# Designing a minibinder for a cupin domain-containing protein

The target is a cupin domain-containing protein from Actinomycetota.

Target sequence: MAGFDLVHLDDFERPFPKWALARKSLNLTSFGMNVVELPPGETIPEHDETERDQEEVFVTLSGSATIVIDGQDHPAPAGTFVRLDPEPKRTVRNDGDDVATVLIVSAPRSSGYEPMSWA

Starting binder: GEEELRRAVLKPFRKFVEETPNTKEMQKFALRQIVESLAAKFPKEKETLEKVLRELIAEVEAQ

Co-folded model of the target and the binder:
Amino acid sequence: MAGFDLVHLDDFERPFPKWALARKSLNLTSFGMNVVELPPGETIPEHDETERDQEEVFVTLSGSATIVIDGQDHPAPAGTFVRLDPEPKRTVRNDGDDVATVLIVSAPRSSGYEPMSWA
Amino acid sequence: GEEELRRAVLKPFRKFVEETPNTKEMQKFALRQIVESLAAKFPKEKETLEKVLRELIAEVEAQ
């Protein structure tokens, strides 16, 4: 369909249940997007984004998460945004009692985006 | 058979690798998650799926 794509989170393509391929499901071409539904006690392994040189934002949409950055814990309850340069090592851990739903947005620093003064 | 199960693991795995920024650790994580999901759907195949997982993990580590 030309012009837009509207897809509920439950309808995203998932290579496995915890991981929703939002970029693919929305046909995005300008940046990356994933949603992770992380059960209590589970962790997304430590990684960085240097291979593709990506700026990344994590948003806790629901539940509560702990973002571990270069070995330091940072509480990230629902509504928390974190922006990461490519180099810091990051891990997401769910220390809570409910599923933590985390939105991940990314783009390489070479994406060509030029910030506007008002945005 | 084992080759069919291996293909069933590799199909979603390749989609993950193509669509996400990832490291060897993220690739191994995805393989474990895929196998866990398939083993839950096909419990009779669990031992074969775990063998496939060990082989694929070894391949990722060797890259």
């Amino acid at each position: 369909m030309a012009g837009f794509d509207l897809v509920h989170l439950d309808d995203f393509e998932r290579p496995f249940p915890k991981w929703a391929l939002a970029r693919k499901s929305l046909n995005l071409t300008s940046f990356g997007m994933n949603v992770v539904e992380l059960p209590p006690g589970e962790t997304i392994p430590e990684h960085d984004e240097t291979e593709r040189d990506q700026e990344e934002v994590f948003v806790t949409l629901s539940g509560s998460a702990t973002i571990v950055i270069d070995g330091q814990d940072h509480p990230a309850p629902a509504g928390t945004f974190v922006r990461l340069d490519p180099e810091p090592k990051r891990t997401v851990r769910n220390d809570g009692d409910d599923v933590a739903t985390v939105l991940i947005v990314s783009a390489p620093r070479s994406s060509g985006y030029e910030p506007m003064s008002w945005a | 058979g084992e080759e069919e199960l291996r293909r069933a693991v590799l199909k979603p795995f390749r989609k993950f690798v193509e669509e996400t920024p990832n490291t060897k650790e993220m690739q191994k994580f995805a393989l474990r998650q895929i196998v866990e999901s398939l083993a839950a759907k096909f419990p009779k195949e669990k031992e074969t799926l775990e063998k496939v997982l060990r082989e694929l993990i070894a391949e990722v580590e060797a890259q």

However plausible they seem, the structures and binding effects described here are all computed, not measured.

## The first helix and its surroundings

What happens when P12V replaces the binder's Pro12, a first-helix residue resting on target Pro15? Predicted binding is about the same, so the starting design remains the current lead. Valine still meets Pro15, suggesting that another small nonpolar side chain can serve here, although binder Ile34 and Ser37 lose touch with target Phe16 and Pro17.

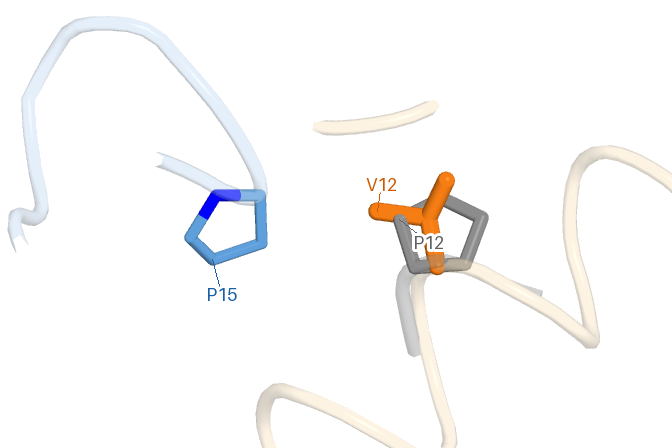
P12V beside target Pro15, with the old side chain in gray, the new one in orange and target residues in blue. Dashes in these pictures mark polar contacts in a single prediction; only those that persist from model to model count as bonds in the text.

How do P12S, E19D and F29I fare together? Binder Pro12 touches target Pro15, Glu19 lies against target Leu21 and Lys24 and pairs with Arg23, and second-helix Phe29 meets target Phe16, Trp19 and Pro45. The mutant is a far poorer predicted binder and is set aside. It cannot be placed reliably on the target. Smaller side chains may leave gaps, but no single mutation can be blamed.

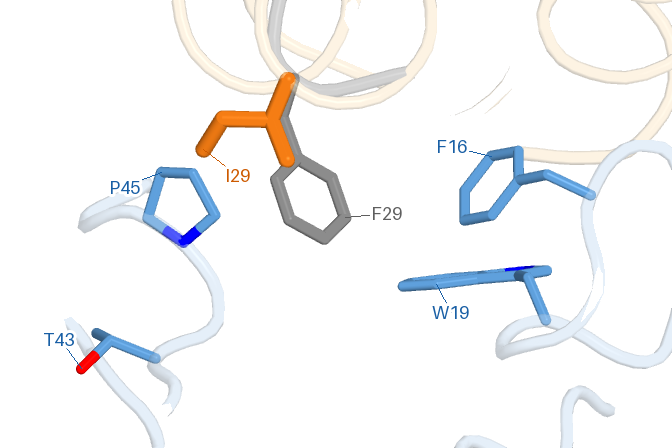
F29I, overlaid on the earlier design's pose, with target Phe16, Trp19, Thr43 and Pro45.

What does T20E do in the binder's loop, where Thr20 touches target Trp19 and has a backbone hydrogen bond with Arg52? It is expected to hurt greatly and is dropped. No dependable bound arrangement emerges, perhaps because a longer, charged side chain fits poorly beside the tryptophan ring.

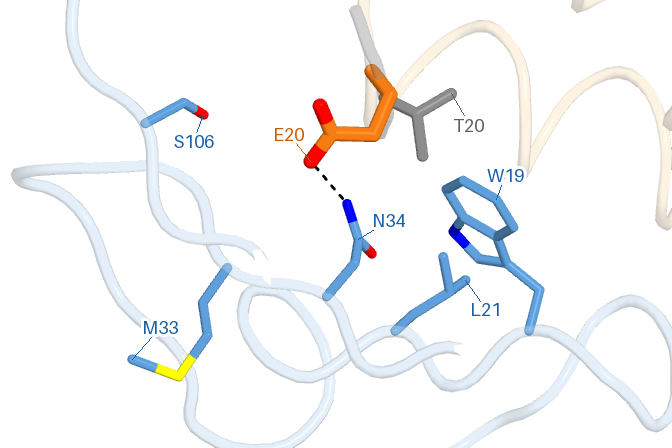
T20E with target Trp19, Leu21, Met33, Asn34 and Ser106.

Binder Lys15, on the first helix, forms a salt bridge with target Glu13, so what follows from K15A? The mutant ranks far higher and becomes the current lead. Alanine only grazes target Glu13, Leu21 and Lys24, so new contacts do not explain the gain. Possibly the lysine's bulk, or its positive charge near Lys24, costs more than its salt bridge returns.

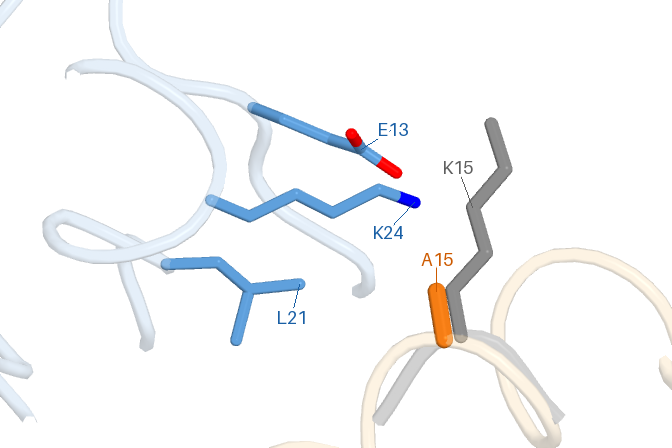
K15A with target Glu13, Leu21 and Lys24.

## The second helix and the adjoining loop

How does Q33W affect the second helix, where binder Gln33 lies against target Phe16 and Lys18 and hydrogen-bonds to the lysine? It is predicted to impair binding severely and is not kept. Tryptophan retains both neighbors and reaches target Glu42, but the hydrogen bond disappears, as does binder Met26's contact with target His47. A bulky ring seems a poor substitute for a polar partner to Lys18.

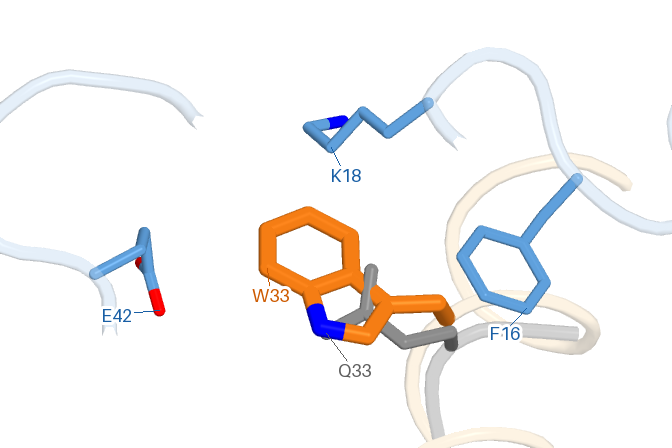
Q33W with target Phe16, Lys18 and Glu42.

And what if Q33E gives that same neighbor of target Phe16 and Lys18 a negative charge? This is expected to enhance affinity, and the mutation joins K15A in the current lead. Glutamate preserves the packing and forms a salt bridge with Lys18, an attraction that probably outweighs repulsion from nearby target Glu42.

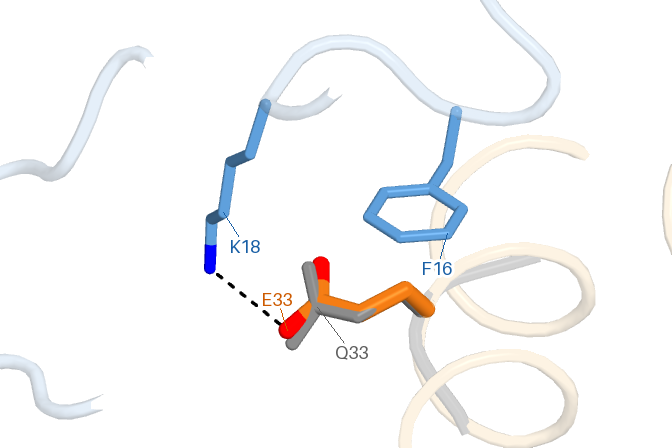
Q33E with target Phe16 and Lys18.

Binder Met26 now rests on target Pro45, so what comes of M26F? The ranking hardly moves, and methionine stays. The phenyl ring reaches target Trp19 and His47 as well as Pro45, a reminder that wider contact need not mean better predicted binding.

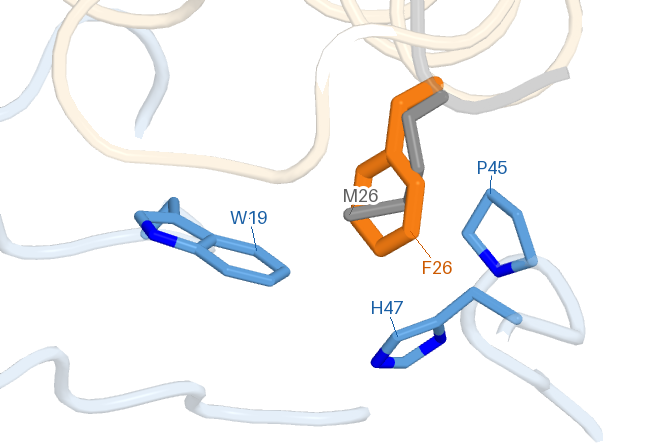
M26F with target Trp19, Pro45 and His47.

What is the effect of P21Y on the binder's loop, where Pro21 sits against target His47? The mutant ranks far lower and is discarded. Tyrosine touches and hydrogen-bonds to target Trp19, and the binder shifts. Its Asn22 gains hydrogen bonds to target Glu49 and Arg52, but its Pro12 leaves target Pro15, and its Phe16 trades target Phe16 and Trp19 for Leu21. Proline's compact, rigid ring may hold the loop in a shape that keeps the first helix seated.

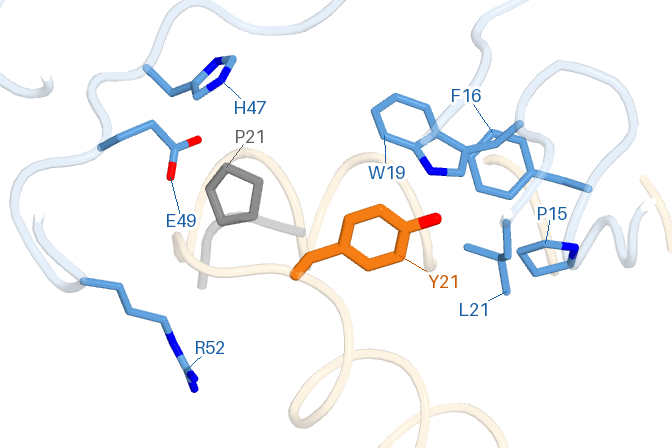
P21Y with target residues including Trp19, His47, Glu49 and Arg52.

Does A39T matter, given that binder Ala39 on the second helix has no lasting contact with the target? Expected affinity is essentially unchanged, and the current lead stands. Threonine finds no consistent partner either, which probably explains the indifference.

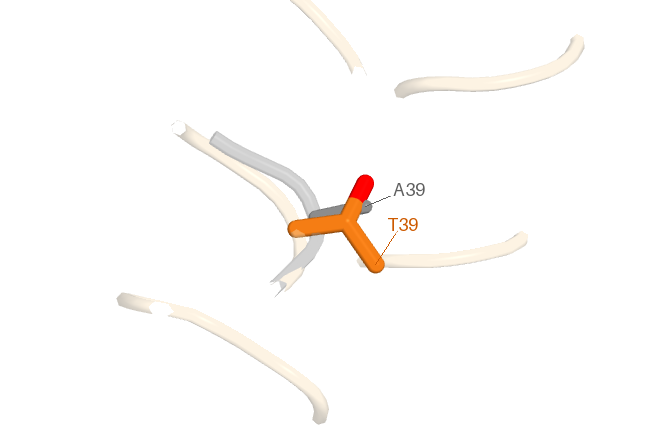
A39T, with no target residue close enough to be drawn.

What happens when M26F, F29W and A30G alter the second helix together? Binder Met26 touches target Pro45, Phe29 lies on target Phe16, Trp19 and Pro45, and Ala30 just brushes target Phe16. The result is a better predicted binder, and all three mutations enter the current lead. Phe26 adds target Trp19 and His47, Trp29 keeps the old ring's partners and adds target Ile44, and Gly30 remains in light contact. Glycine may make room for the larger rings. M26F alone makes little difference, so the gain appears to need at least one of the other mutations, but their shares cannot be separated.

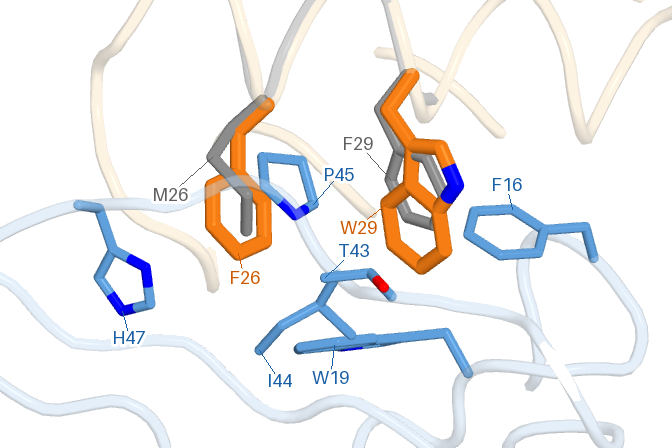
F29W and M26F with target Phe16, Trp19, Thr43, Ile44, Pro45 and His47.

## The target-facing sides of both helices

How does the binder respond to E19Q? Its Glu19 now touches target Leu21, forms a salt bridge with Arg23 and has a backbone hydrogen bond with Asn34. The mutation is expected to reduce affinity, so glutamate stays. Glutamine keeps the Leu21 and Asn34 interactions but offers Arg23 only a hydrogen bond. Since the two side chains are similar in size, the lost charge is the likely cause.

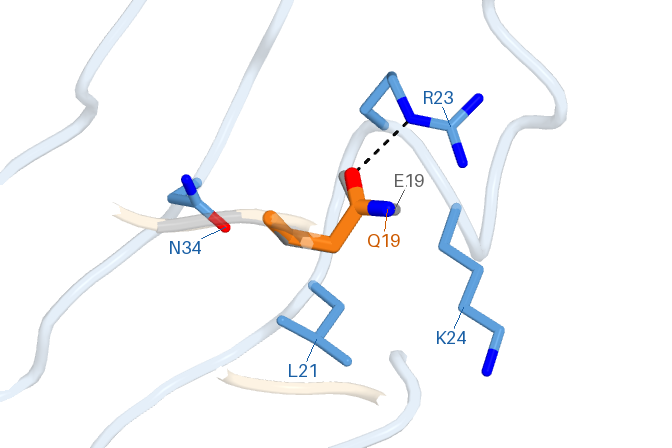
E19Q with target Leu21, Arg23, Lys24 and Asn34.

What of P12W, F26Y and I34D combined? Binder Pro12 meets target Pro15, Phe26 meets target Trp19, Pro45 and His47, and Ile34 meets target Phe16. This set is predicted to impair binding greatly and is left behind. The binder's placement is too uncertain to assign contacts. Aspartate's charge beside a phenyl ring is one plausible cause, though either enlarged side chain could contribute.

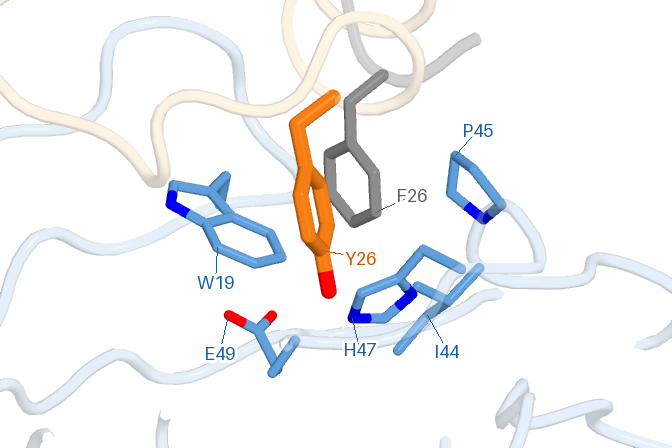
F26Y with target Trp19, Ile44, Pro45, His47 and Glu49.

Where do F26I, E33D and I34V leave the design? Binder Phe26 spans target Trp19, Pro45 and His47, while Glu33 and Ile34 both touch target Phe16, and Glu33 pairs with target Lys18. The mutant ranks lower than the current lead, which is retained. Ile26 loses Trp19, whereas Asp33 and Val34 keep their predecessors' contacts, including the salt bridge and the like charge near target Glu42. Lost aromatic packing may be responsible, but all three side chains shrink at once.

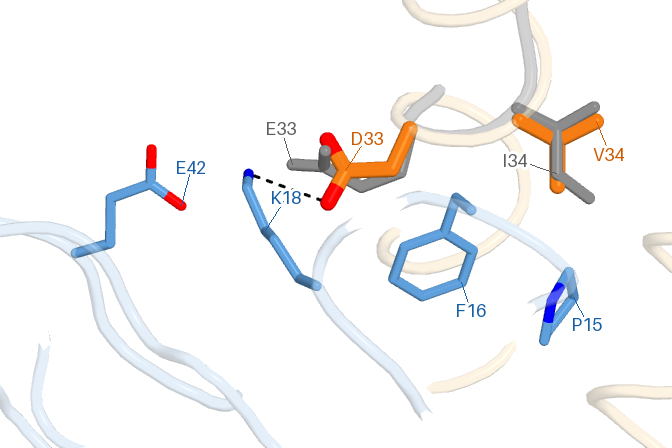
E33D and I34V with target Pro15, Phe16, Lys18 and Glu42.

Binder Gly30 only skims target Phe16, so what does G30V bring? It is expected to hurt considerably, and glycine stays. Valine does press against Phe16, and binder Val17 gains a backbone hydrogen bond with target Arg52, but binder Asn22 loses its hold on target Glu51. These distant changes suggest that a branched side chain here alters how the binder sits.

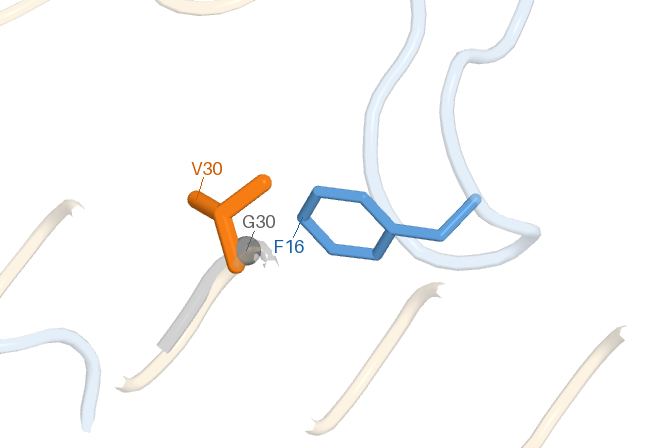
G30V beside target Phe16.

## In and around the loop

What does N22H change, given that the binder's loop residue Asn22 touches and hydrogen-bonds to target Glu51? The mutant ranks about level with the current lead and is not adopted. Histidine stays against Glu51, now with a backbone hydrogen bond, which may be enough even though binder Thr20 loses its bond to target Arg52.

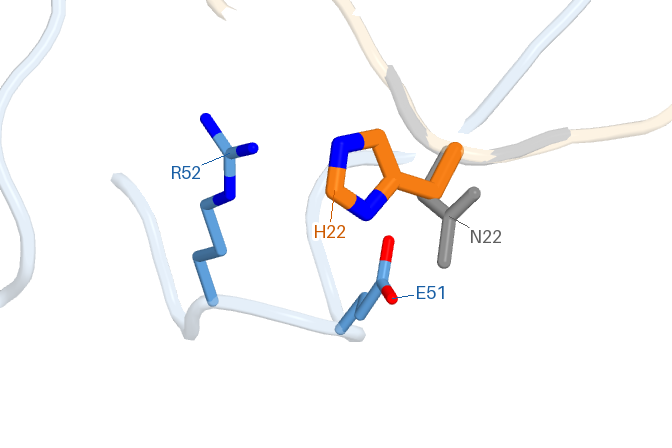
N22H with target Glu51 and Arg52.

How about E25G, early in the second helix, where binder Glu25 makes only glancing contact with target Pro45? It is expected neither to help nor to hurt, so glutamate remains. Glycine's contact is just as faint, suggesting that this side chain contributes little to the interface.

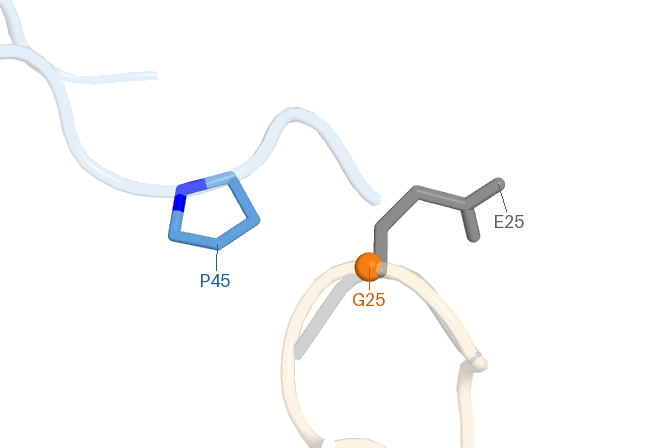
E25G beside target Pro45.

What results from combining F16V, E19Y and N22Q? Binder Phe16 lies on target Pro15, Phe16 and Trp19, Glu19 engages target Leu21, Arg23 and Asn34, and Asn22 bonds to target Glu51. The combination is expected to reduce affinity sharply and is rejected. Val16 no longer reaches Trp19, and Tyr19 adds target Lys24 but forfeits the Arg23 salt bridge. Gln22 moves from Glu51 to target Arg52, which loses its backbone hydrogen bond with binder Thr20. The missing salt bridge probably contributes, as with E19Q, but the other losses may matter too.

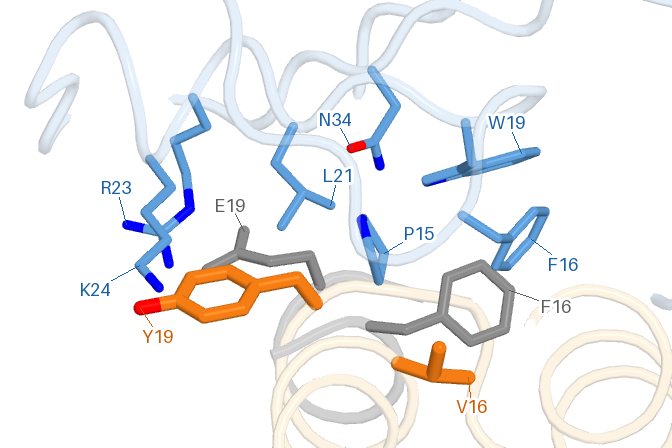
E19Y and F16V with target residues including Phe16, Trp19, Arg23 and Lys24.

Does T23N make a difference at binder Thr23, a loop residue without a regular target partner? Predicted binding stays much the same, and threonine is kept. Asparagine merely brushes target Glu46 and His47, probably too lightly to matter. Binder Thr20 again loses its bond to target Arg52, apparently at little cost.

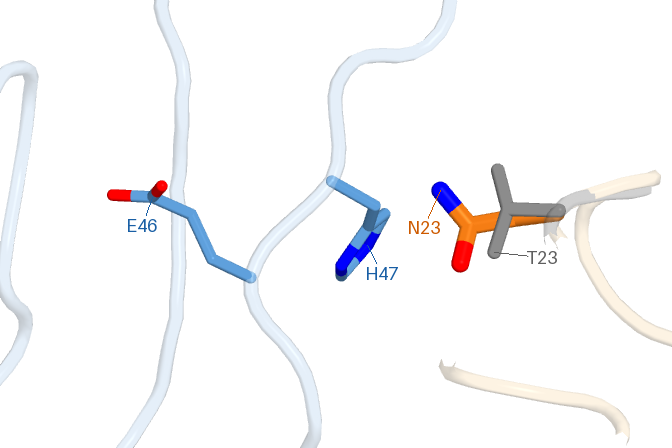
T23N with target Glu46 and His47.

## The interface as a whole

The best design overall carries K15A, M26F, F29W, A30G and Q33E. It is a far better predicted binder than the start, and its interface is modelled with confidence.

Final binder: GEEELRRAVLKPFRAFVEETPNTKEFQKWGLREIVESLAAKFPKEKETLEKVLRELIAEVEAQ

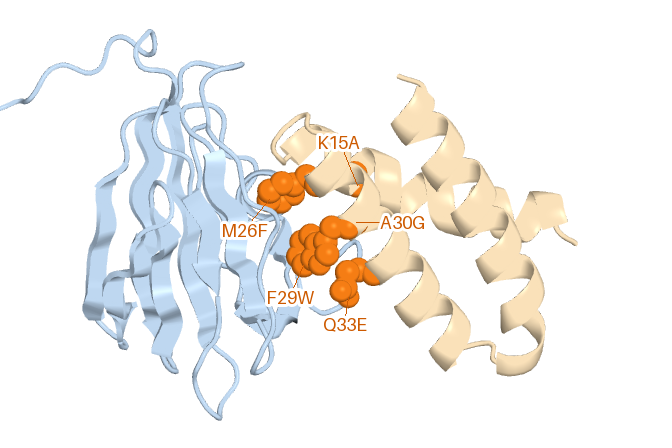
The final complex, with the target in pale blue, the binder in pale orange and side chains that differ from the start as orange spheres.

The predictions favor a binder that covers target Pro15, Phe16, Trp19 and Pro45 with nonpolar side chains. Aromatic rings at binder positions 16, 26 and 29 carry this packing, flanked by proline or valine at 12 and isoleucine at 34. Phe26 and Trp29 are favored as a set with Gly30. Glutamates at binder positions 19 and 33 supply partners for target Arg23 and Lys18, while alanine is preferred to lysine at 15. In the loop, the predictions favor keeping Thr20 and Pro21, and they tolerate the single mutations tried at 22 and 23, as well as at helix positions 25 and 39.

They disfavor glutamate at binder position 20, tyrosine at 21, valine at 30, tryptophan at 33 and loss of the negative charge at 19. Shrinking several interface side chains at once is also expected to hurt, and an added contact is no assurance of a gain when it disturbs the packing elsewhere.